The target was a DUF2147 domain-containing protein from Acinetobacter.

Target sequence: MYRKFLKPISILGIALLSNYSFANIDPLIGKWRTIDERTGYSLSDIQISKMKDGSYKATIIEIRAAPGAPLVSTCTQCKGQFKNKPLVGFLTLYNLKASSKNKLEFSNGTYRDPKTGLEYKSHVRLSNNGKHLSLRNTLPNSTIGRNLTWVKY

Starting minibinder sequence: SVLAALSPFETLARFLERNAGSSDREFERAFAEEAGGADGETVRRLAASGKFFSPAARRERLAILDSLSPAQLERLRARFADRIEERLRED

Co-folded model of the target and the binder:
């Protein structure tokens, strides 16, 4: 209780703050803006989170319309359970794992395209300054794919 | 018209879906030219074997379509506008 802070809770608070200094800051976790590489517009924002099993996921948290275009708020080309699914809350990346060889590399993720629902194998590189993600997304057993860039904000 | 109501991407994605199981050699050639590189070669290979519009190639044709720029998409839509309008209008 607050009125007990003069003795035991203050000591516990100090101990908790001391233990905080051992926490690792994870540069992948946080908020990212997507960049449309063909137009330069940012049409969505992403939250990356780390799961208890150590893998990462990414969820769309905001969407915007391109200038002069109507807002597209659902997955219009998705099939099955994702048909017309709302884009806010859409799980667009999951099962992404840190590389044991390089702290800036993440691999074996699944990228689900929010426009089409297509699933790609995803390899992700974090830039040295921690502000850019490069995603290489390829269809399974294929060279078909594309690169995406997300920018931390 | 249908073209006025939809983006170039949505127009072309619906056209591809309505053509599933058919063939359109002129469109396939133009699509390969716009995609270029390895993607263009993939389109040509699928077209030569009659597989480009097959259900089994849906991922490939849709993924390649999604990789095209707004200008590339508009060129394809404009070039095939009458054919697209006819196919999307009805069965």
């Amino acid at each position: 209780m607050y009125r007990k802070f003069l003795k035991p809770i203050s000591i516990l608070g100090i101990a908790l703050l001391s233990n905080y200094s051992f926490a690792n800051i994870d540069p992948l976790i946080g908020k990212w803006r997507t960049i449309d590489e063909r137009t330069g517009y940012s049409l969505s924002d992403i939250q990356i989170s780390k799961m208890k099993d150590g893998s990462y996921k990414a969820t769309i948290i905001e969407i915007r319309a391109a200038p002069g275009a109507p807002l597209v708020s659902t997955c219009t080309q998705c099939k099955g359970q994702f048909k017309n699914k709302p884009l806010v809350g859409f799980l667009t990346l999951y099962n992404l794992k840190a590389s044991s060889k390089n702290k800036l590399e993440f691999s074996n993720g699944t990228y689900r395209d929010p426009k089409t629902g297509l699933e790609y194998k995803s390899h992700v590189r974090l830039s040295n300054n921690g502000k850019h993600l490069s995603l290489r997304n390829t269809l399974p057993n294929s060279t078909i794919g594309r690169n995406l860039t997300w920018v931390k904000y | 018209s249908v073209l006025a109501a939809l983006s170039p991407f949505e127009t072309l994605a619906r056209f591809l879906e309505r053509n599933a199981g058919s063939s359109d050699r002129e469109f396939e050639r133009a699509f390969a030219e716009e995609a270029g590189g390895a993607d263009g070669e993939t389109v040509r290979r699928l077209a030569a074997s009659g597989k480009f519009f097959s259900p089994a190639a849906r991922r490939e044709r849709l993924a390649i379509l999604d990789s095209l720029s707004p200008a590339q998409l508009e060129r394809l839509r404009a070039r095939f506008a009458d054919r697209i309008e006819e196919r999307l209008r009805e069965d």

None of these binders was made or assayed; the structures and binding effects are all predictions.

## Step 1: E10D and L62T

When E10D and L62T went into the binder, predicted affinity fell sharply. On the binder's first helix, E10 had hydrogen-bonded to target T76, while L62 on the fourth had rested against target T116 and L118. The variant could not be placed reliably. Aspartate may have been too short, or threonine too small and polar, and the starting design stayed.

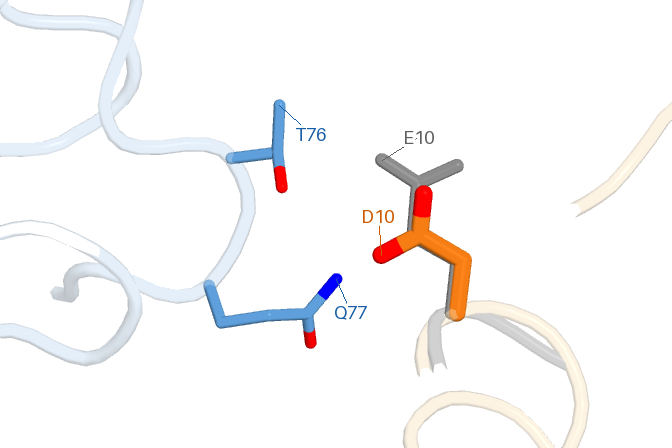
E10D laid onto the earlier design's pose, with the old side chain gray, the new one orange, and target T76 and Q77 blue. In every panel, a dashed line is a polar contact in that particular model; the text goes by what most predictions agree on, which may be fewer bonds.

## Step 2: E17N

What E17N did to predicted binding was weaken it severely. E17, on the binder's first helix, had formed a salt bridge with target K79, and with neutral asparagine no convincing complex emerged. The target's lysine probably favored a negative charge nearby. The mutation was dropped.

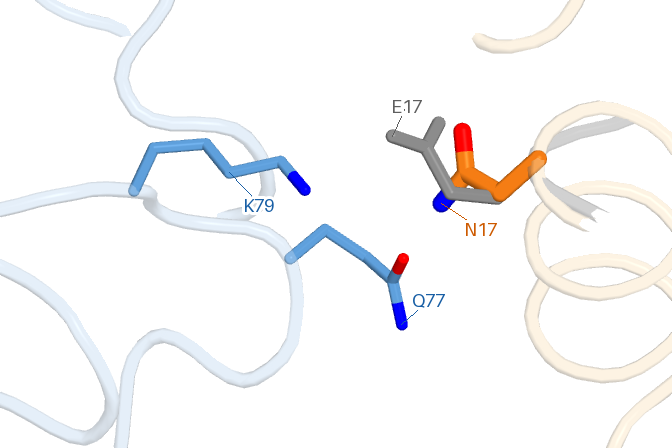
E17N overlaid on the earlier pose, beside target Q77 and K79.

## Step 3: D66W and L68Y

With D66W and L68Y swapped in, the design ended up a far weaker predicted binder. D66, on the binder's fourth helix, had made salt bridges to target K115 and R146, and its backbone had hydrogen-bonded to target R38 and R146. The backbone of binder L68, in the following loop, had also bonded to R38.

The variant had no dependable binding mode and was discarded. Putting a bulky, uncharged ring into that basic patch was a likely cause, though the tyrosine may have contributed.

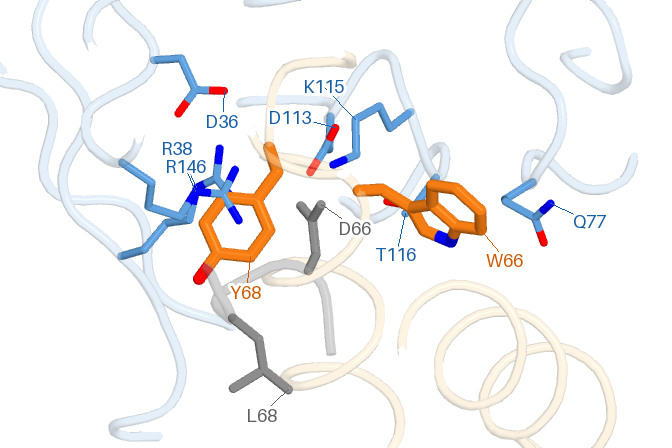
D66W and L68Y overlaid on the earlier pose, among target residues including R38, K115 and R146.

## Step 4: D39N and R58K

Two changes were made to the binder, D39N and R58K, and the predicted outcome was a decline in binding. Binder D39, on the third helix, had only grazed target I144. Binder R58, on the fourth, had hydrogen-bonded to the backbone of target Q77 and lain against target K79 despite their shared charge.

The new contacts were uncertain, but lysine lacks the flat, hydrogen-bonding guanidinium group that may have suited this spot. Neither mutation was kept.

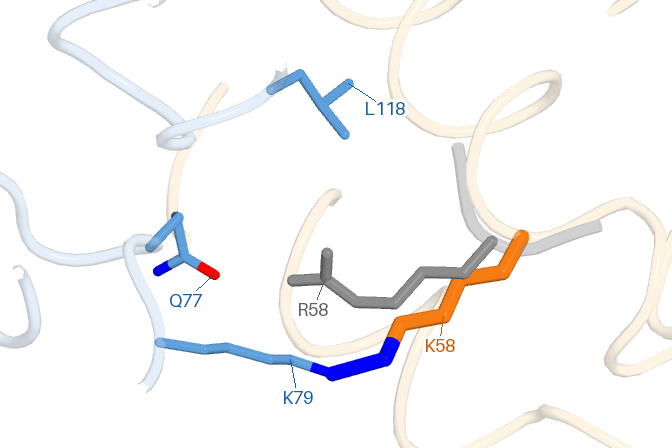
R58K with target Q77, K79 and L118.

## Step 5: E17D and A38E

It seemed from the prediction that the variant with E17D and A38E bound more strongly than the best design so far. Binder D17 gave up the salt bridge and only brushed target Q77 and K79. On the binder's third helix, E38 just reached target T143, where alanine had made no lasting contact. Binder E10 also lost its bond to target T76.

These contacts did not explain the gain, although aspartate preserved the negative charge near K79. Both mutations were carried forward.

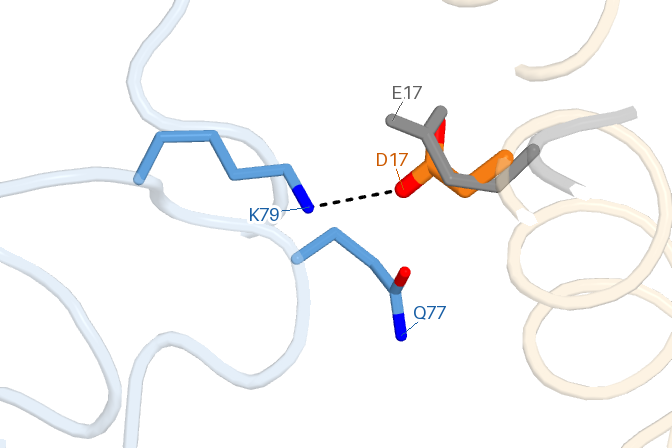
E17D with target Q77 and K79.

## Step 6: R59Y and D66L

The R59Y and D66L mutations badly compromised predicted affinity. On the binder's fourth helix, R59 had leaned on target L118, and D66 by now had salt bridges to target R38, K115 and R146. The variant found no clear seat on the target and was dropped. Leucine cannot pair with those charges, which again pointed to the lost aspartate, without clearing the tyrosine.

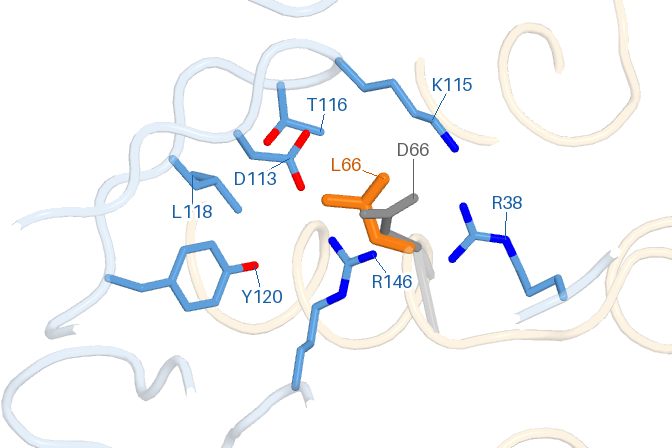
D66L overlaid on the earlier pose, among target residues including R38, D113, K115 and R146.

## Step 7: S1G and L62I

When S1G and L62I went into the binder, predicted affinity held. The binder's first residue made no stable contact either way. Binder L62 had touched target T116, and isoleucine touched both T116 and L118, suggesting that a similarly sized hydrophobic side chain could serve here. With no clear gain, the step 5 design stayed.

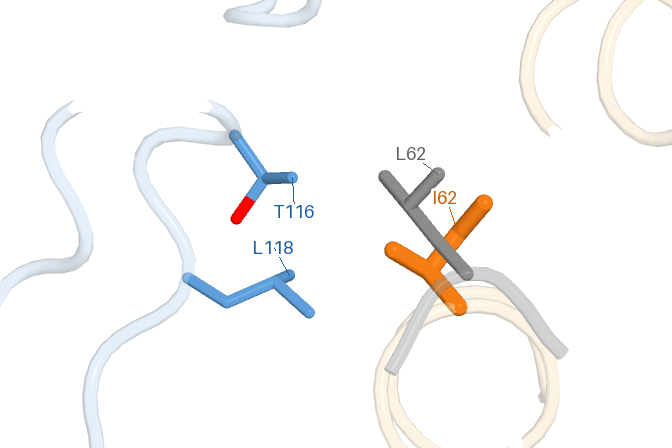
L62I with target T116 and L118.

## Step 8: L62R and D66A

What L62R and D66A did to modelled binding was weaken it greatly. Binder L62 had sat against target T116, and binder D66 had paired with target R38, K115 and R146; afterward there was no trustworthy arrangement to inspect. Removing an acid while adding an arginine near these basic residues plausibly turned attraction into repulsion. Both mutations were rejected.

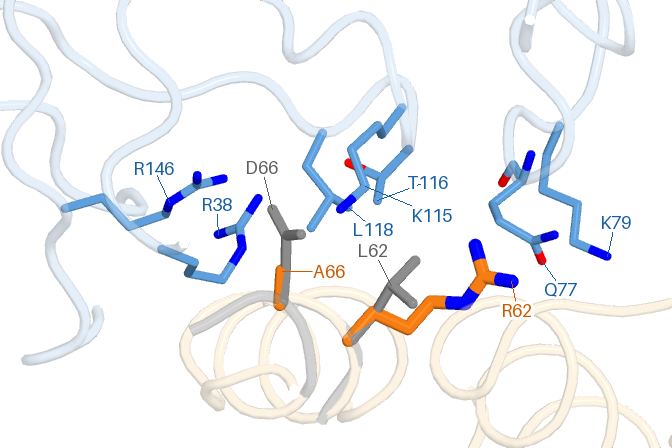
D66A and L62R overlaid on the earlier pose, among target residues including R38, K115, T116 and R146.

## Step 9: L6F and D17S

Swapping in L6F and D17S left a weaker predicted binder. Binder position 6, in a loop, had no persistent contact before or after. Binder S17 lost the light touch that aspartate had on target Q77 and K79, and binder D66 lost its salt bridge to target R38. This fitted a preference for an acid at 17, though L6F was not tested alone. Neither was retained.

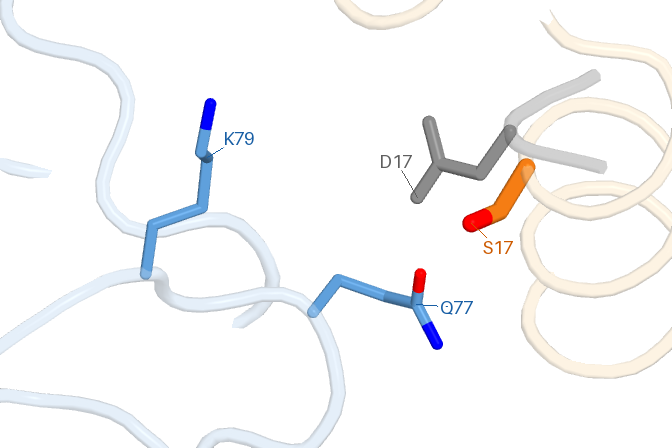
D17S with target Q77 and K79.

## Step 10: A13H and E60K

The binder next received A13H and E60K, and the outcome was a steep decline in computed binding. A13, on its first helix, had fitted against target Q77, and E60, on its fourth, against target I144. The variant's placement was unresolved. Histidine may have crowded Q77, or the charge reversal may have suited this lysine- and arginine-rich site poorly. The pair was set aside.

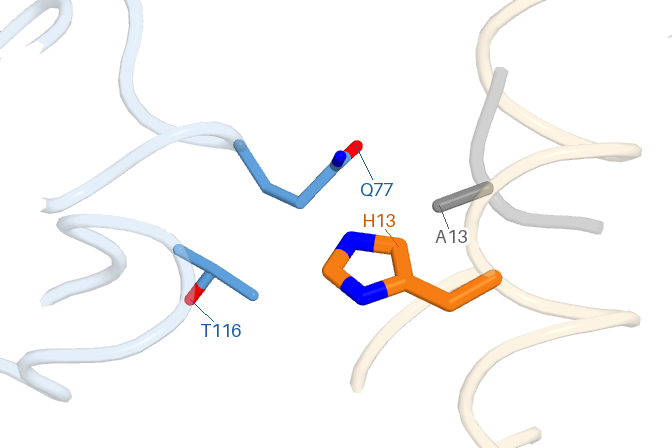
A13H with target Q77 and T116.

## Step 11: S67N

The S67N variant appeared, in the prediction, to bind more strongly than the best design so far. Serine, at the end of the binder's fourth helix, had made no consistent contact, whereas asparagine hydrogen-bonded to the backbone of G145 in a target strand. Its longer amide side chain presumably supplied the reach. The bond from binder E10 to target T76 also returned, and S67N was carried forward.

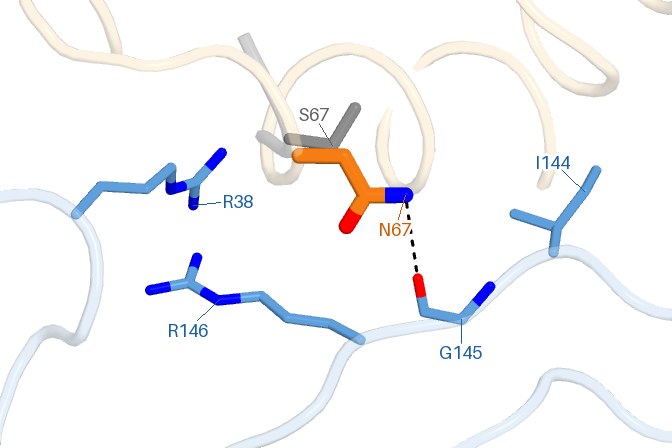
S67N with target R38, I144, G145 and R146.

## Step 12: E10R and L68V

The E10R and L68V mutations cut predicted affinity heavily. Binder position 10 traded its hydrogen bond to target T76 for packing against target V72, and binder R59 picked up target L139. Binder V68 only skimmed target R38, as leucine had. The charge reversal at 10 therefore looked the likelier cause, though it was not isolated. The step 11 design stayed.

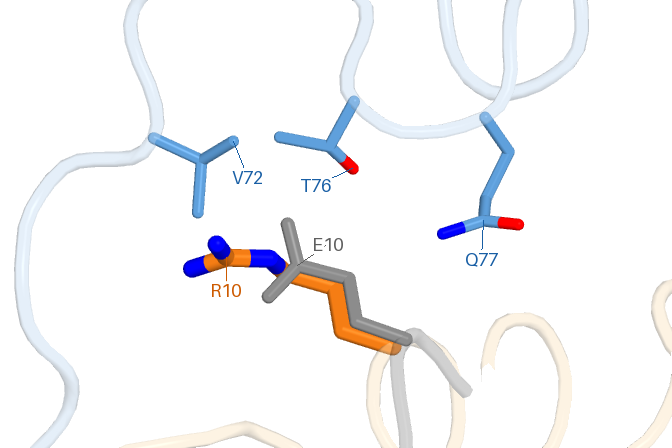
E10R with target V72, T76 and Q77.

## Step 13: F9N and E10M

When F9N and E10M went into the binder's first helix, expected affinity dropped steeply. F9 had lain across target K115 and T116, and E10 had bonded to target T76. No reliable complex was obtained, perhaps because asparagine lacked the ring's broad packing surface, or because methionine was a poor hydrogen-bond acceptor. Both were discarded.

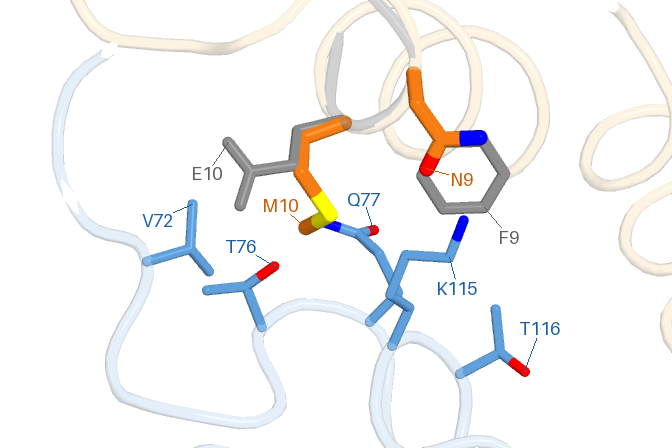
E10M and F9N overlaid on the earlier pose, with target V72, T76, Q77, K115 and T116.

## Step 14: A5G and R59P

What A5G and R59P did to predicted binding was strengthen it. Binder position 5, in a loop, kept its glancing contact with target P70. Binder R59 had packed against target L118, while proline lay against both L118 and L139. A hydrogen bond that binder E38 had by then formed with target T143 was lost.

A compact nonpolar ring probably suited those leucines, and proline is often tolerated near the start of a helix, but glycine's share could not be separated. Both mutations were kept.

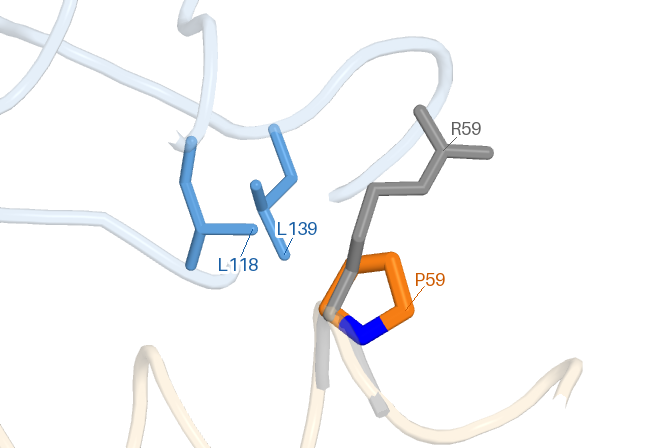
R59P with target L118 and L139.

## Step 15: R58S

With R58S swapped in, the design ended up a much weaker predicted binder. Binder R58 had still been bonding to the backbone of target Q77 and lying along target K79. Serine was probably too short for either role, and the variant had no well-defined position on the target. Arginine stayed.

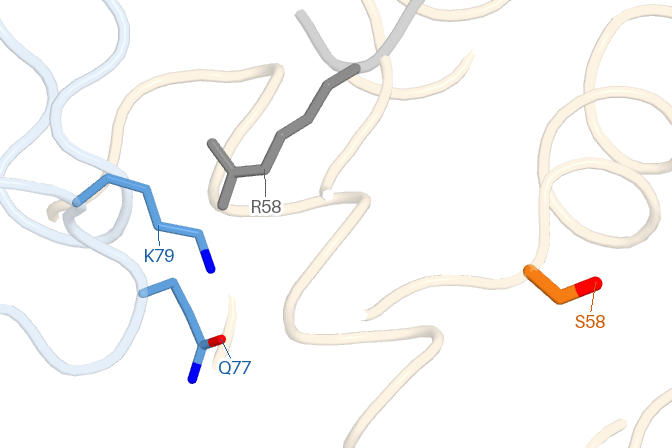
R58S overlaid on the earlier pose, beside target Q77 and K79.

## The final design and what the predictions favored

The best design overall came from step 14 and carried A5G, E17D, A38E, R59P and S67N. It was predicted to bind far better than the start, with a confidently modelled interface.

Final sequence: SVLAGLSPFETLARFLDRNAGSSDREFERAFAEEAGGEDGETVRRLAASGKFFSPAARPERLAILDNLSPAQLERLRARFADRIEERLRED

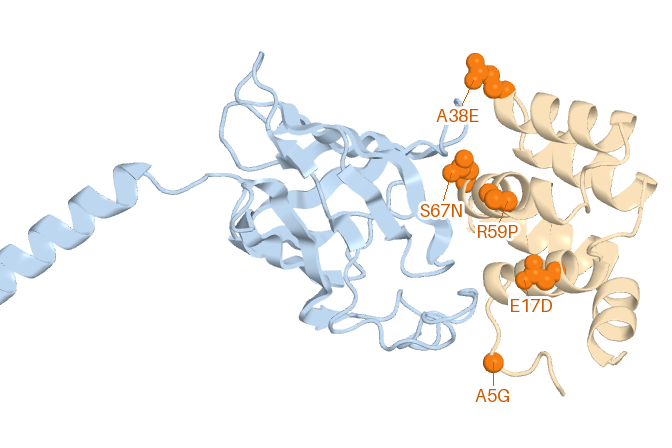
The final complex, with the target pale blue, the binder pale orange, and side chains that differ from the start as orange spheres.

The predictions favored an interface carried by the binder's first and fourth helices. On the first, that meant aromatic F9 against target K115 and T116, glutamate at 10 to reach target T76, small A13 against target Q77, and an acid at 17 near target K79.

On the fourth, they favored arginine at 58 for the backbone of target Q77, aspartate at 66 for target K115 and R146, and asparagine at 67 for the backbone of target G145. Between these polar anchors, binder P59, E60, A63 and I64 covered the target's hydrophobic L118, Y120, L139 and I144, although A63 and I64 were never varied. Leucine or isoleucine appeared to serve at binder position 62.

The clearest things to avoid in the binder were serine at 58 and asparagine at 17, each tested alone. Paired mutations also argued, less directly, against replacing F9, E10 or D66, enlarging A13, or putting positive charge at 10, 60 or 62.